# Fitting a minibinder to SsrA-binding protein

How does a small protein cover exposed hydrophobic side chains when they are surrounded by positive charge? That was the problem posed by this site on bacterial SsrA-binding protein, where leucines and valines lay among arginines and lysines. A binder had to shield the greasy patches while accommodating the charged groups and exposed backbone around them.

The target sequence: MTKKPEQTARRILNKKARHDYHILQTVEAGIVLVGTEVKSLRQGHGQLTDAFVRINGYKAILYGCQIDRYSPAADRNHEPQRNRRLLLHRRELRKLSSDLQQKGFTLIPLSIFFSARGLAKVELGLATGKKSFDKRQSLRKRDHQREIDRAMSRKSR

The starting design, a 93-residue minibinder: GSSSSIKISKKELKKVLRLAVQRLLESGVLTEDQRLESIEVERVGDDIYEVAATVRDSGGEEYVLAFEIEVEEDEEVDEELIDEVDSLLEALR

Folding the sequences together gives this model.
């Protein structure tokens, strides 16, 4: 599996995440993809709006992530909303698993992006809900920055 | 396999491959219906390696796995898993 094309970083943003949640920490994970999913993501065709991650033992599974079908592949396509495995360092799995046992904590994907070497990665956020927290807009400035930053991905454009 | 892109000693490569396969086993990617078809490792930093693997399920569907591992000097594959890890690596030949 030799990667030939250097691709521009295309970030699939979870635009709702920073509006709805306080993000306590972030961690990077690998993601298990089918070839058509990789191609679709390179075109920016994915959604993370209501996605979340569950950890059970050493397994981290991403739920609710939509990766659109890659139209050139026609019948040999993936299921857009299938569950997907994530890979994190062992120490990160243990820490996150412990944190997630606390009430009100959840693990959500913040973005999907490609590294400089063309490998898909997921930015995860350990989060607590703003509505369950205090029902106030304590992070309004971050909503503004998030929408601009994530929607454009490369601000130098 | 991985000889064309490796600047790693044979001993170091064996250790990195073992740890990479262990991560695949721990994550549950290599189930009874899924078989490791290929694995490549590239050094991308000090003790940091990017792993690219291909897995095929019983229905013939191909999955790509791409992740990083950081290998610590004293890190070793769990003894409970070493035989299974080595068996998977041997089957790739």
């Amino acid at each position: 599996m030799t990667k030939k094309p250097e691709q521009t970083a295309r970030r699939i943003l979870n635009k709702k995440a920073r509006h709805d949640y306080h993000i306590l920490q972030t961690v990077e994970a690998g993601i298990v993809l089918v070839g058509t999913e990789v191609k679709s993501l390179r075109q920016g065709h994915g959604q993370l709006t209501d996605a979340f991650v569950r950890i059970n033992g050493y397994k981290a599974i991403l739920y609710g992530c939509q990766i659109d079908r890659y139209s050139p592949a026609a019948d040999r396509n993936h299921e857009p909303q299938r569950n997907r495995r994530l890979l994190l360092h062992r120490r990160e799995l243990r820490k996150l698993s412990s944190d997630l046992q606390q009430k009100g904590f959840t693990l959500i994907p913040l973005s999907i992006f490609f590294s400089a070497r063309g490998l898909a990665k997921v930015e995860l956020g350990l989060a607590t809900g703003k509505k369950s927290f205090d029902k106030r807009q304590s992070l309004r400035k971050r909503d503004h920055q998030r929408e601009i930053d994530r929607a454009m991905s490369r601000k130098s454009r | 396999g991985s000889s064309s892109s490796i600047k790693i000693s044979k001993k170091e490569l064996k250790k990195v491959l073992r740890l990479a396969v262990q991560r695949l086993l721990e994550s549950g990617v290599l189930t009874e219906d899924q078989r490791l078809e290929s694995i490549e490792v590239e050094r991308v930093g000090d003790d940091i390696y990017e792993v690219a693997a291909t897995v095929r399920d019983s229905g013939g569907e191909e999955y790509v796995l791409a992740f990083e591992i950081e290998v610590e000097e004293d890190e070793e594959v769990d003894e409970e898993l070493i035989d299974e890890v080595d068996s998977l690596l041997e089957a790739l030949r």

All structures and binding effects here were predicted, not measured, and could be mistaken.

In the starting model, the binder's first helix lay against target Tyr58 and Leu87. Its third strand ran past target Val32, Leu33 and Val34, and its acidic side chains met target Arg90, Arg91, Arg117 and Lys121. In each round, a script chose changes to make to the current lead, meaning the best design up to that point.

## 1. E50D

We began with E50D, in the binder's second strand. The predicted verdict was an impaired binder, so the starting design stayed.

Binder Glu50 had rested against target Arg117 and Leu119, forming salt bridges with Arg117 and Lys121. Aspartate kept the charge but was one methylene shorter, which may have left its carboxylate out of reach of those partners. The variant could not be placed reliably on the target, so that explanation remained an inference.

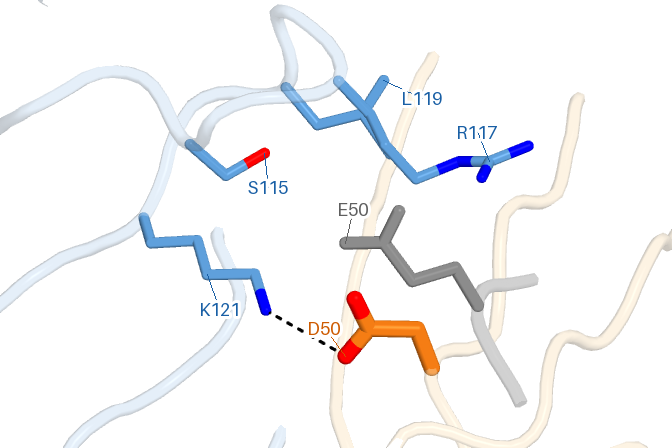
E50D, with the old side chain in gray, the new one in orange, and target Ser115, Arg117, Leu119 and Lys121 in blue. These views use one predicted model apiece and draw its polar contacts as dashes; some don't hold up in repeat predictions, and the text doesn't count them.

## 2. V64I

Next came V64I, in the third strand, against the current lead. The advantage in predicted binding went to the lead.

Binder Val64 had touched target Leu33 and hydrogen-bonded to it, backbone to backbone. Isoleucine could in principle make the same bond, but no dependable complex emerged. Perhaps its extra carbon was hard to accommodate where the chains ran so close.

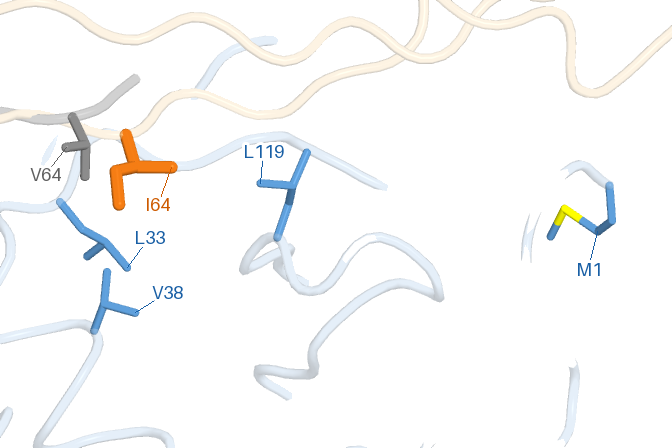
V64I beside target Met1, Leu33, Val38 and Leu119.

## 3. S2D

For the binder carrying S2D, predicted association was disfavored relative to the current lead, and the change was dropped.

Ser2 sat in the loop at the binder's amino terminus and had no lasting contact with the target. With aspartate there, the binder's placement became uncertain. The contacts did not explain this result.

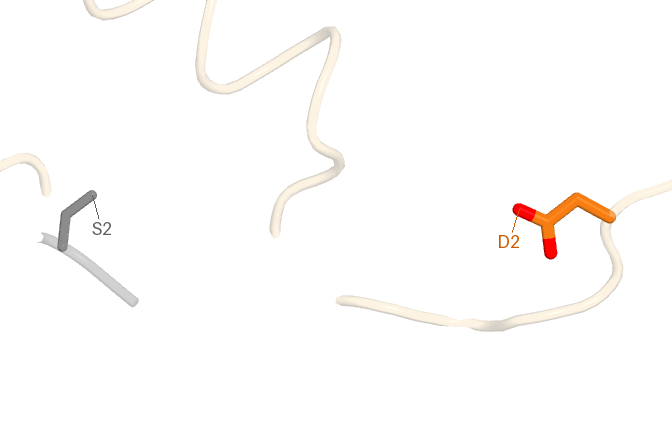
S2D overlaid on the earlier design's pose, with no target residue near enough to draw.

## 4. E50D and E68N

This entry combined E50D with E68N, in the third strand. The computed verdict was impaired binding, and neither change was kept.

Binder Glu68 had been in a mixed position, salt-bridged to target Lys121 but close to the like charge of target Glu28. Asparagine would remove the repulsion and the salt bridge together, while Asp50 shortened another approach to Lys121. The variant had no well-defined binding mode. Since E50D had already lost alone, the effect of E68N stayed unknown.

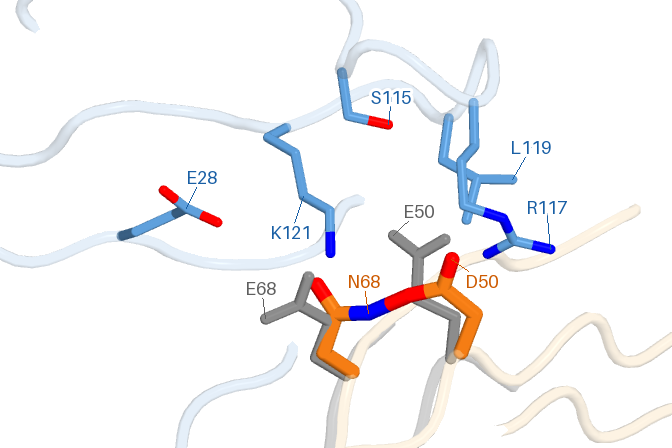
E50D and E68N overlaid on the earlier design's pose, with target Glu28, Ser115, Arg117, Leu119 and Lys121.

## 5. S27A and A66S

S27A, in the first helix, and A66S, in the third strand, together faced the current lead. Predicted binding gave a large advantage to the variant, which became the new lead.

Binder Ser27 had leaned on target Leu87 and hydrogen-bonded through its backbone to Arg85. Ala27 only grazed those residues, along with target Tyr58, Lys59 and Leu86. Binder Ser66 lay against target Leu119, as the alanine had.

Elsewhere, hydrophobic contacts appeared: binder Leu24 met target Leu87, binder Val29 met target Val32, and binder Tyr63 met target Leu33. In exchange, binder Glu42 stopped packing against target Arg117, and binder Glu50 lost its salt bridge to Arg117 and its contact with Leu119.

Alanine suits a helix and has no hydroxyl to strip of water, so it may have let the binder settle onto the hydrophobic patch. But the changes arrived together, and neither could be credited alone.

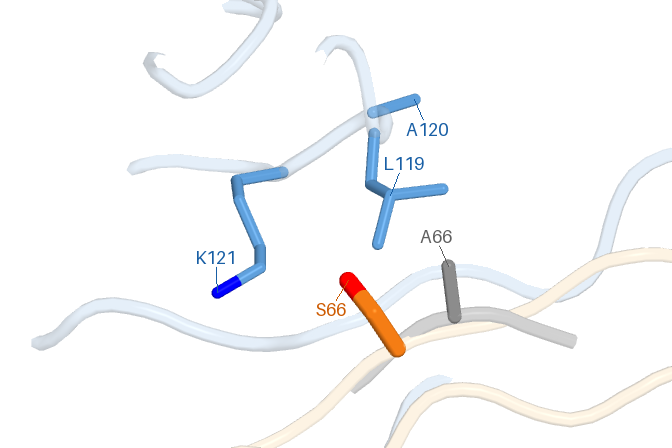
A66S beside target Leu119, Ala120 and Lys121.

## 6. V29R and E42L

With V29R in the loop after the first helix and E42L in the first strand, modelled association was strongly disfavored relative to the current lead. Both were discarded.

Binder Val29 had nestled against target Val32 and Arg85, and binder Glu42 had paired with target Arg117. The variant put a positive charge beside Arg85 and took a negative one away from Arg117. Either could have been costly on so basic a surface, though there was no trustworthy complex to inspect.

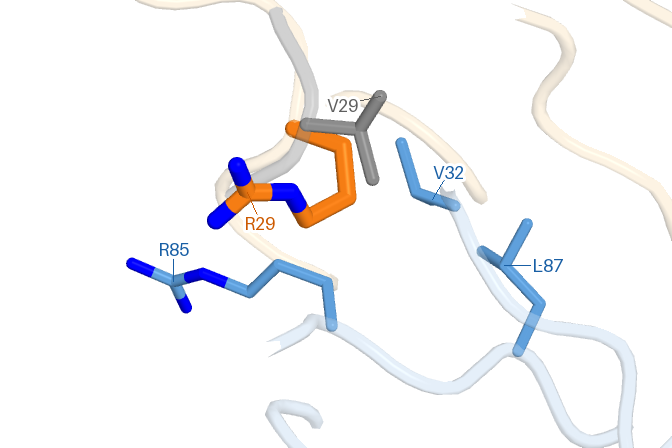
V29R overlaid on the earlier design's pose, with target Val32, Arg85 and Leu87.

## 7. A27P and E61D

The next entry carried A27P and E61D. Its predicted verdict was a severely impaired binder, and the current lead stood.

Binder Ala27 had lightly brushed the target around Leu87, while binder Glu61, in the third strand, had lain against target Val34. Proline lacks the backbone amide hydrogen that a helix uses and may have distorted the first helix. The shorter aspartate may also have fallen short of Val34. The variant found no clear placement, and the effects could not be separated.

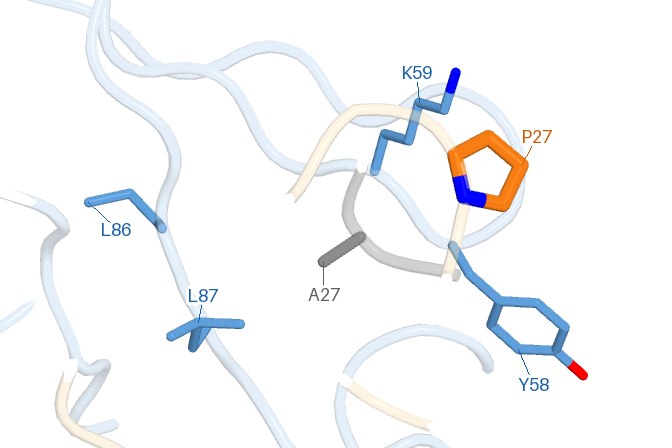
A27P overlaid on the earlier design's pose, with target Tyr58, Lys59, Leu86 and Leu87.

## 8. E26Y

In E26Y versus the current lead, predicted binding favored the lead by a wide margin.

Glu26, on the binder's first helix, had rested against target Tyr58 and formed a salt bridge with target Arg90. Tyrosine offered Tyr58 an aromatic neighbor, but gave Arg90 no countercharge. With no reliable structure for the variant, lost charge and added bulk were both plausible causes.

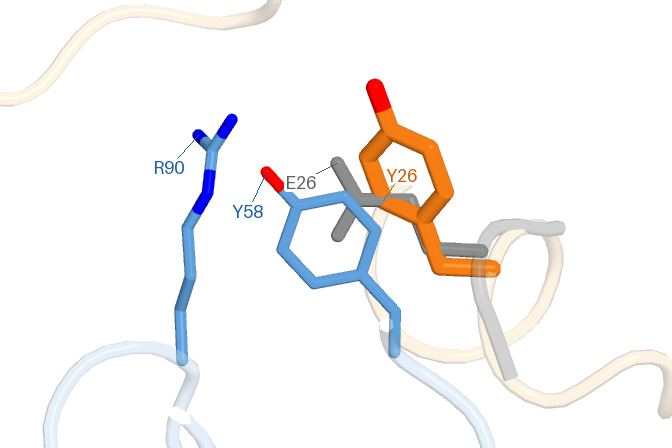
E26Y beside target Tyr58 and Arg90.

## 9. R23F

For the binder carrying R23F, also in the first helix, computed association was heavily disfavored relative to the current lead. The arginine stayed.

Binder Arg23 had hydrogen-bonded to the target backbone at Tyr58 and Leu88. Phenylalanine sat against target Leu87, Leu88 and His89, but its ring could not supply those bonds. Although binder Glu50 regained target Leu119, binder Leu24, Glu26 and Val29 lost their packing against target Leu87, Tyr58 and Val32, respectively. The arginine's hydrogen bonds probably helped to position the helix, and new hydrophobic contact did not make up for them.

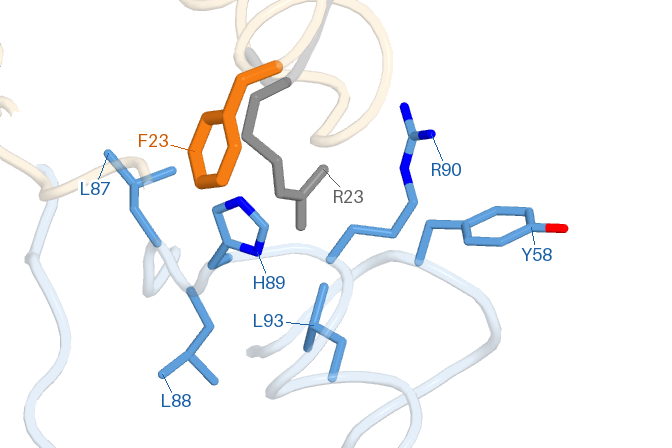
R23F among target Tyr58, Leu87, Leu88, His89, Arg90 and Leu93.

## 10. E50V and Y63F

E50V and Y63F were entered together. The verdict was much poorer predicted binding, and neither went forward.

In the current lead, binder Glu50 had touched target Arg117 and paired with Lys121, while binder Tyr63 had covered target Val32, Leu33 and Val34. Valine removed charge and reach, and phenylalanine kept the ring but lost the hydroxyl. No convincing complex resulted. A need for glutamate at position 50 would also fit E50D, but Y63F could have contributed.

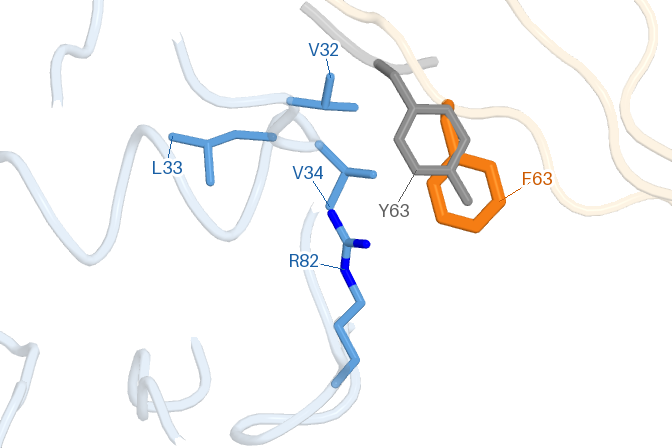
Y63F beside target Val32, Leu33, Val34 and Arg82.

## 11. L65F

L65F, in the third strand, was then set against the current lead. The lead held a large advantage in predicted binding.

Binder Leu65 had fitted against target Val32 and Leu87. Phenylalanine was also hydrophobic, yet it left the binding geometry unresolved. Its larger, flat ring may have been a poor match for a space that suited a branched side chain.

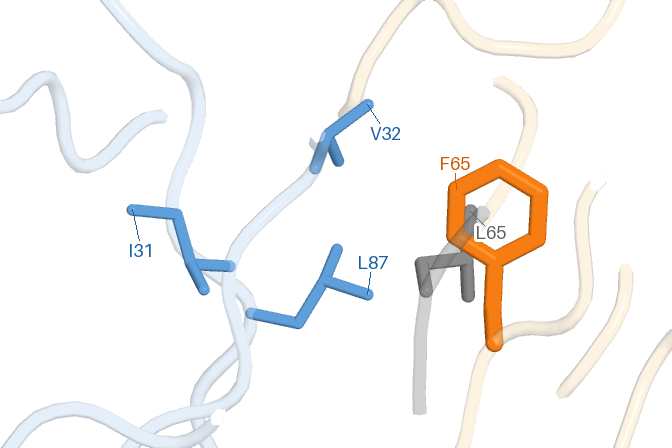
L65F beside target Ile31, Val32 and Leu87.

## 12. A52F

For the binder carrying A52F, in the second strand, predicted association was about on par with the current lead, so the change was not adopted.

Binder Ala52 had scarcely reached target Arg117 and Leu119. Phenylalanine pressed against both, while binder Glu50 lost its contact with Arg117. The ring seemed to trade one contact for another, so there was room for bulk here but no evident reward.

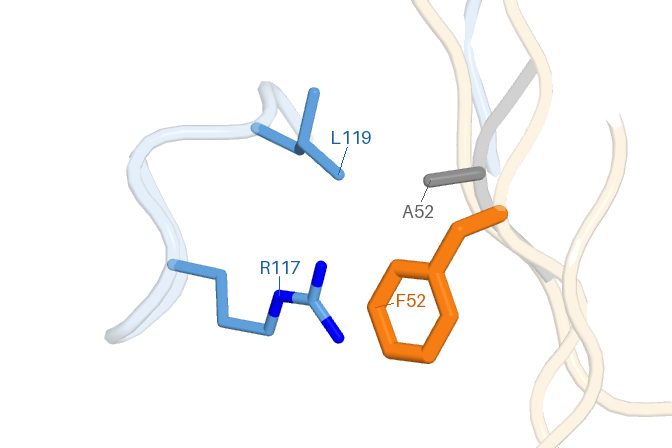
A52F beside target Arg117 and Leu119.

## 13. E26A

The entry for E26A returned a verdict of greatly impaired predicted binding, and the glutamate was retained.

Alanine could not reproduce binder Glu26's salt bridge to target Arg90 and offered little surface to target Tyr58. The variant could not be positioned with confidence. Since both a large and a small neutral replacement had fared badly, the missing carboxylate was the simplest shared explanation.

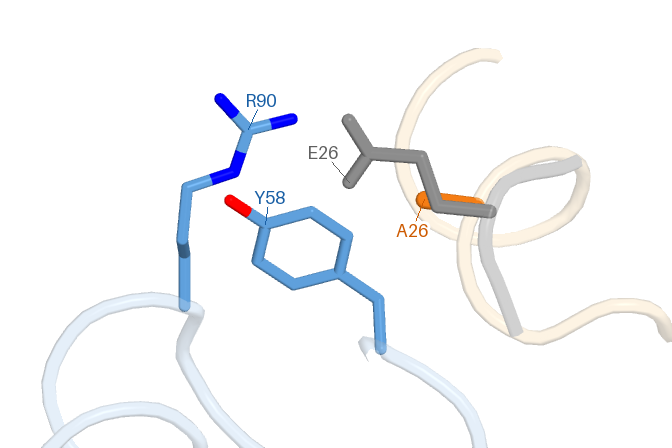
E26A beside target Tyr58 and Arg90.

## 14. I69L

In I69L versus the current lead, the advantage in predicted binding went to the variant. It became the new lead, with S27A and A66S still in place.

Ile69, in the binder's third strand, had made only glancing contact with target His89, and leucine did the same. The contacts therefore did not explain the gain. Moving the side chain's branch point might have eased packing within the binder, but that was conjecture.

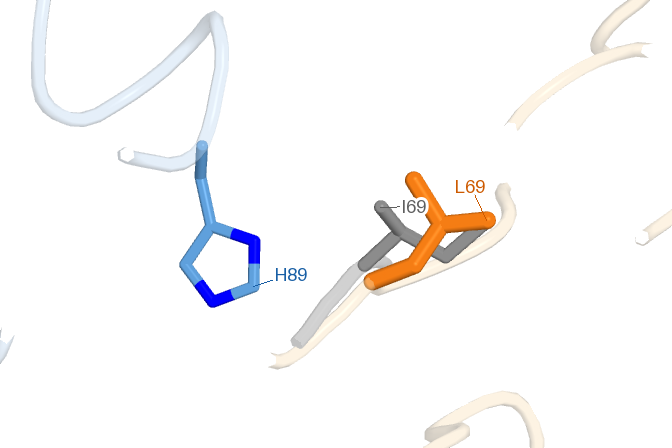
I69L beside target His89.

## 15. A27L

For the binder carrying A27L, modelled association was strongly disfavored relative to the current lead, and alanine remained.

In that lead, binder Ala27 hydrogen-bonded through its backbone to target Arg85, so the helix passed close to the target here. Leucine left no credible arrangement of the complex. Because leucine is comfortable in helices, crowding seemed the likelier cause, consistent with the small serine and alanine both having been accommodated.

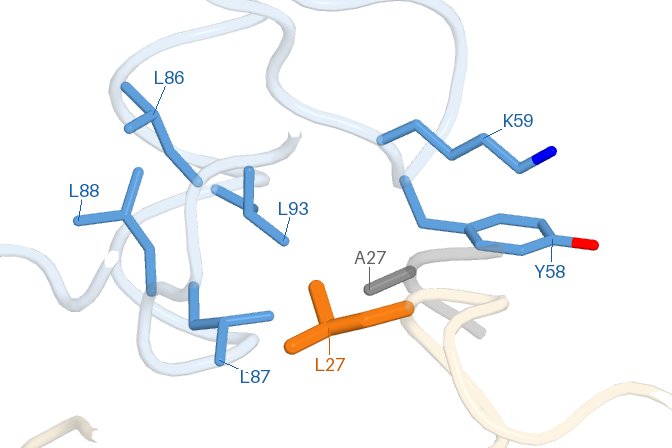
A27L among target Tyr58, Lys59, Leu86, Leu87, Leu88 and Leu93.

## What the predictions favored

The best design overall came from round 14. It carried S27A, A66S and I69L, and its predicted binding was far better than that of the starting design.

Its sequence: GSSSSIKISKKELKKVLRLAVQRLLEAGVLTEDQRLESIEVERVGDDIYEVAATVRDSGGEEYVLSFELEVEEDEEVDEELIDEVDSLLEALR

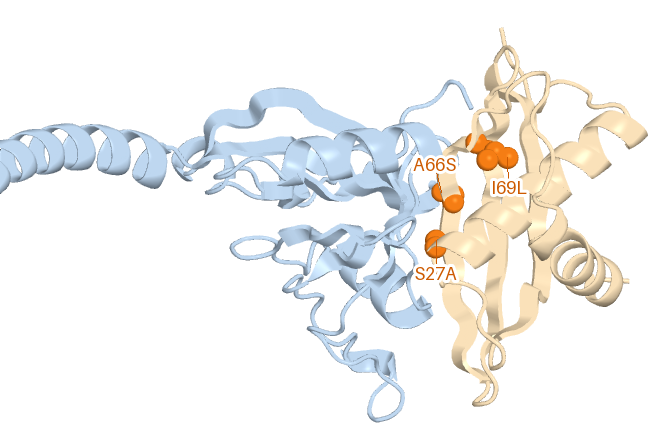
The whole final complex, with the target in pale blue, the binder in pale orange, and side chains that differ from the start as orange spheres.

So what did this target want? The predictions favored a closely fitted hydrophobic center, with binder Leu24, Val29, Tyr63, Val64, Leu65 and Phe67 covering target Val32, Leu33, Val34 and Leu87. Hydrogen bonds accompanied it, from binder Val64 and Arg23 to the backbone of target Leu33 and Leu88, and from the backbone of binder Ala27 and Gly28 to target Arg85.

Around that center, the favored design met positive charge with acids. Binder Glu26 and Asp78 paired with target Arg90, Glu70 with target Arg91, Glu42 with target Arg117, and Glu50 with target Lys121. Of these, only positions 26 and 50 were changed alone, and both preferred glutamate. The predictions also favored Ala27 and Ser66 as a pair, and leucine at position 69.

They argued against adding bulk at binder positions 27, 64 and 65, shortening Glu50, neutralizing Glu26, or exchanging the hydrogen bonds of Arg23 for a hydrophobic ring.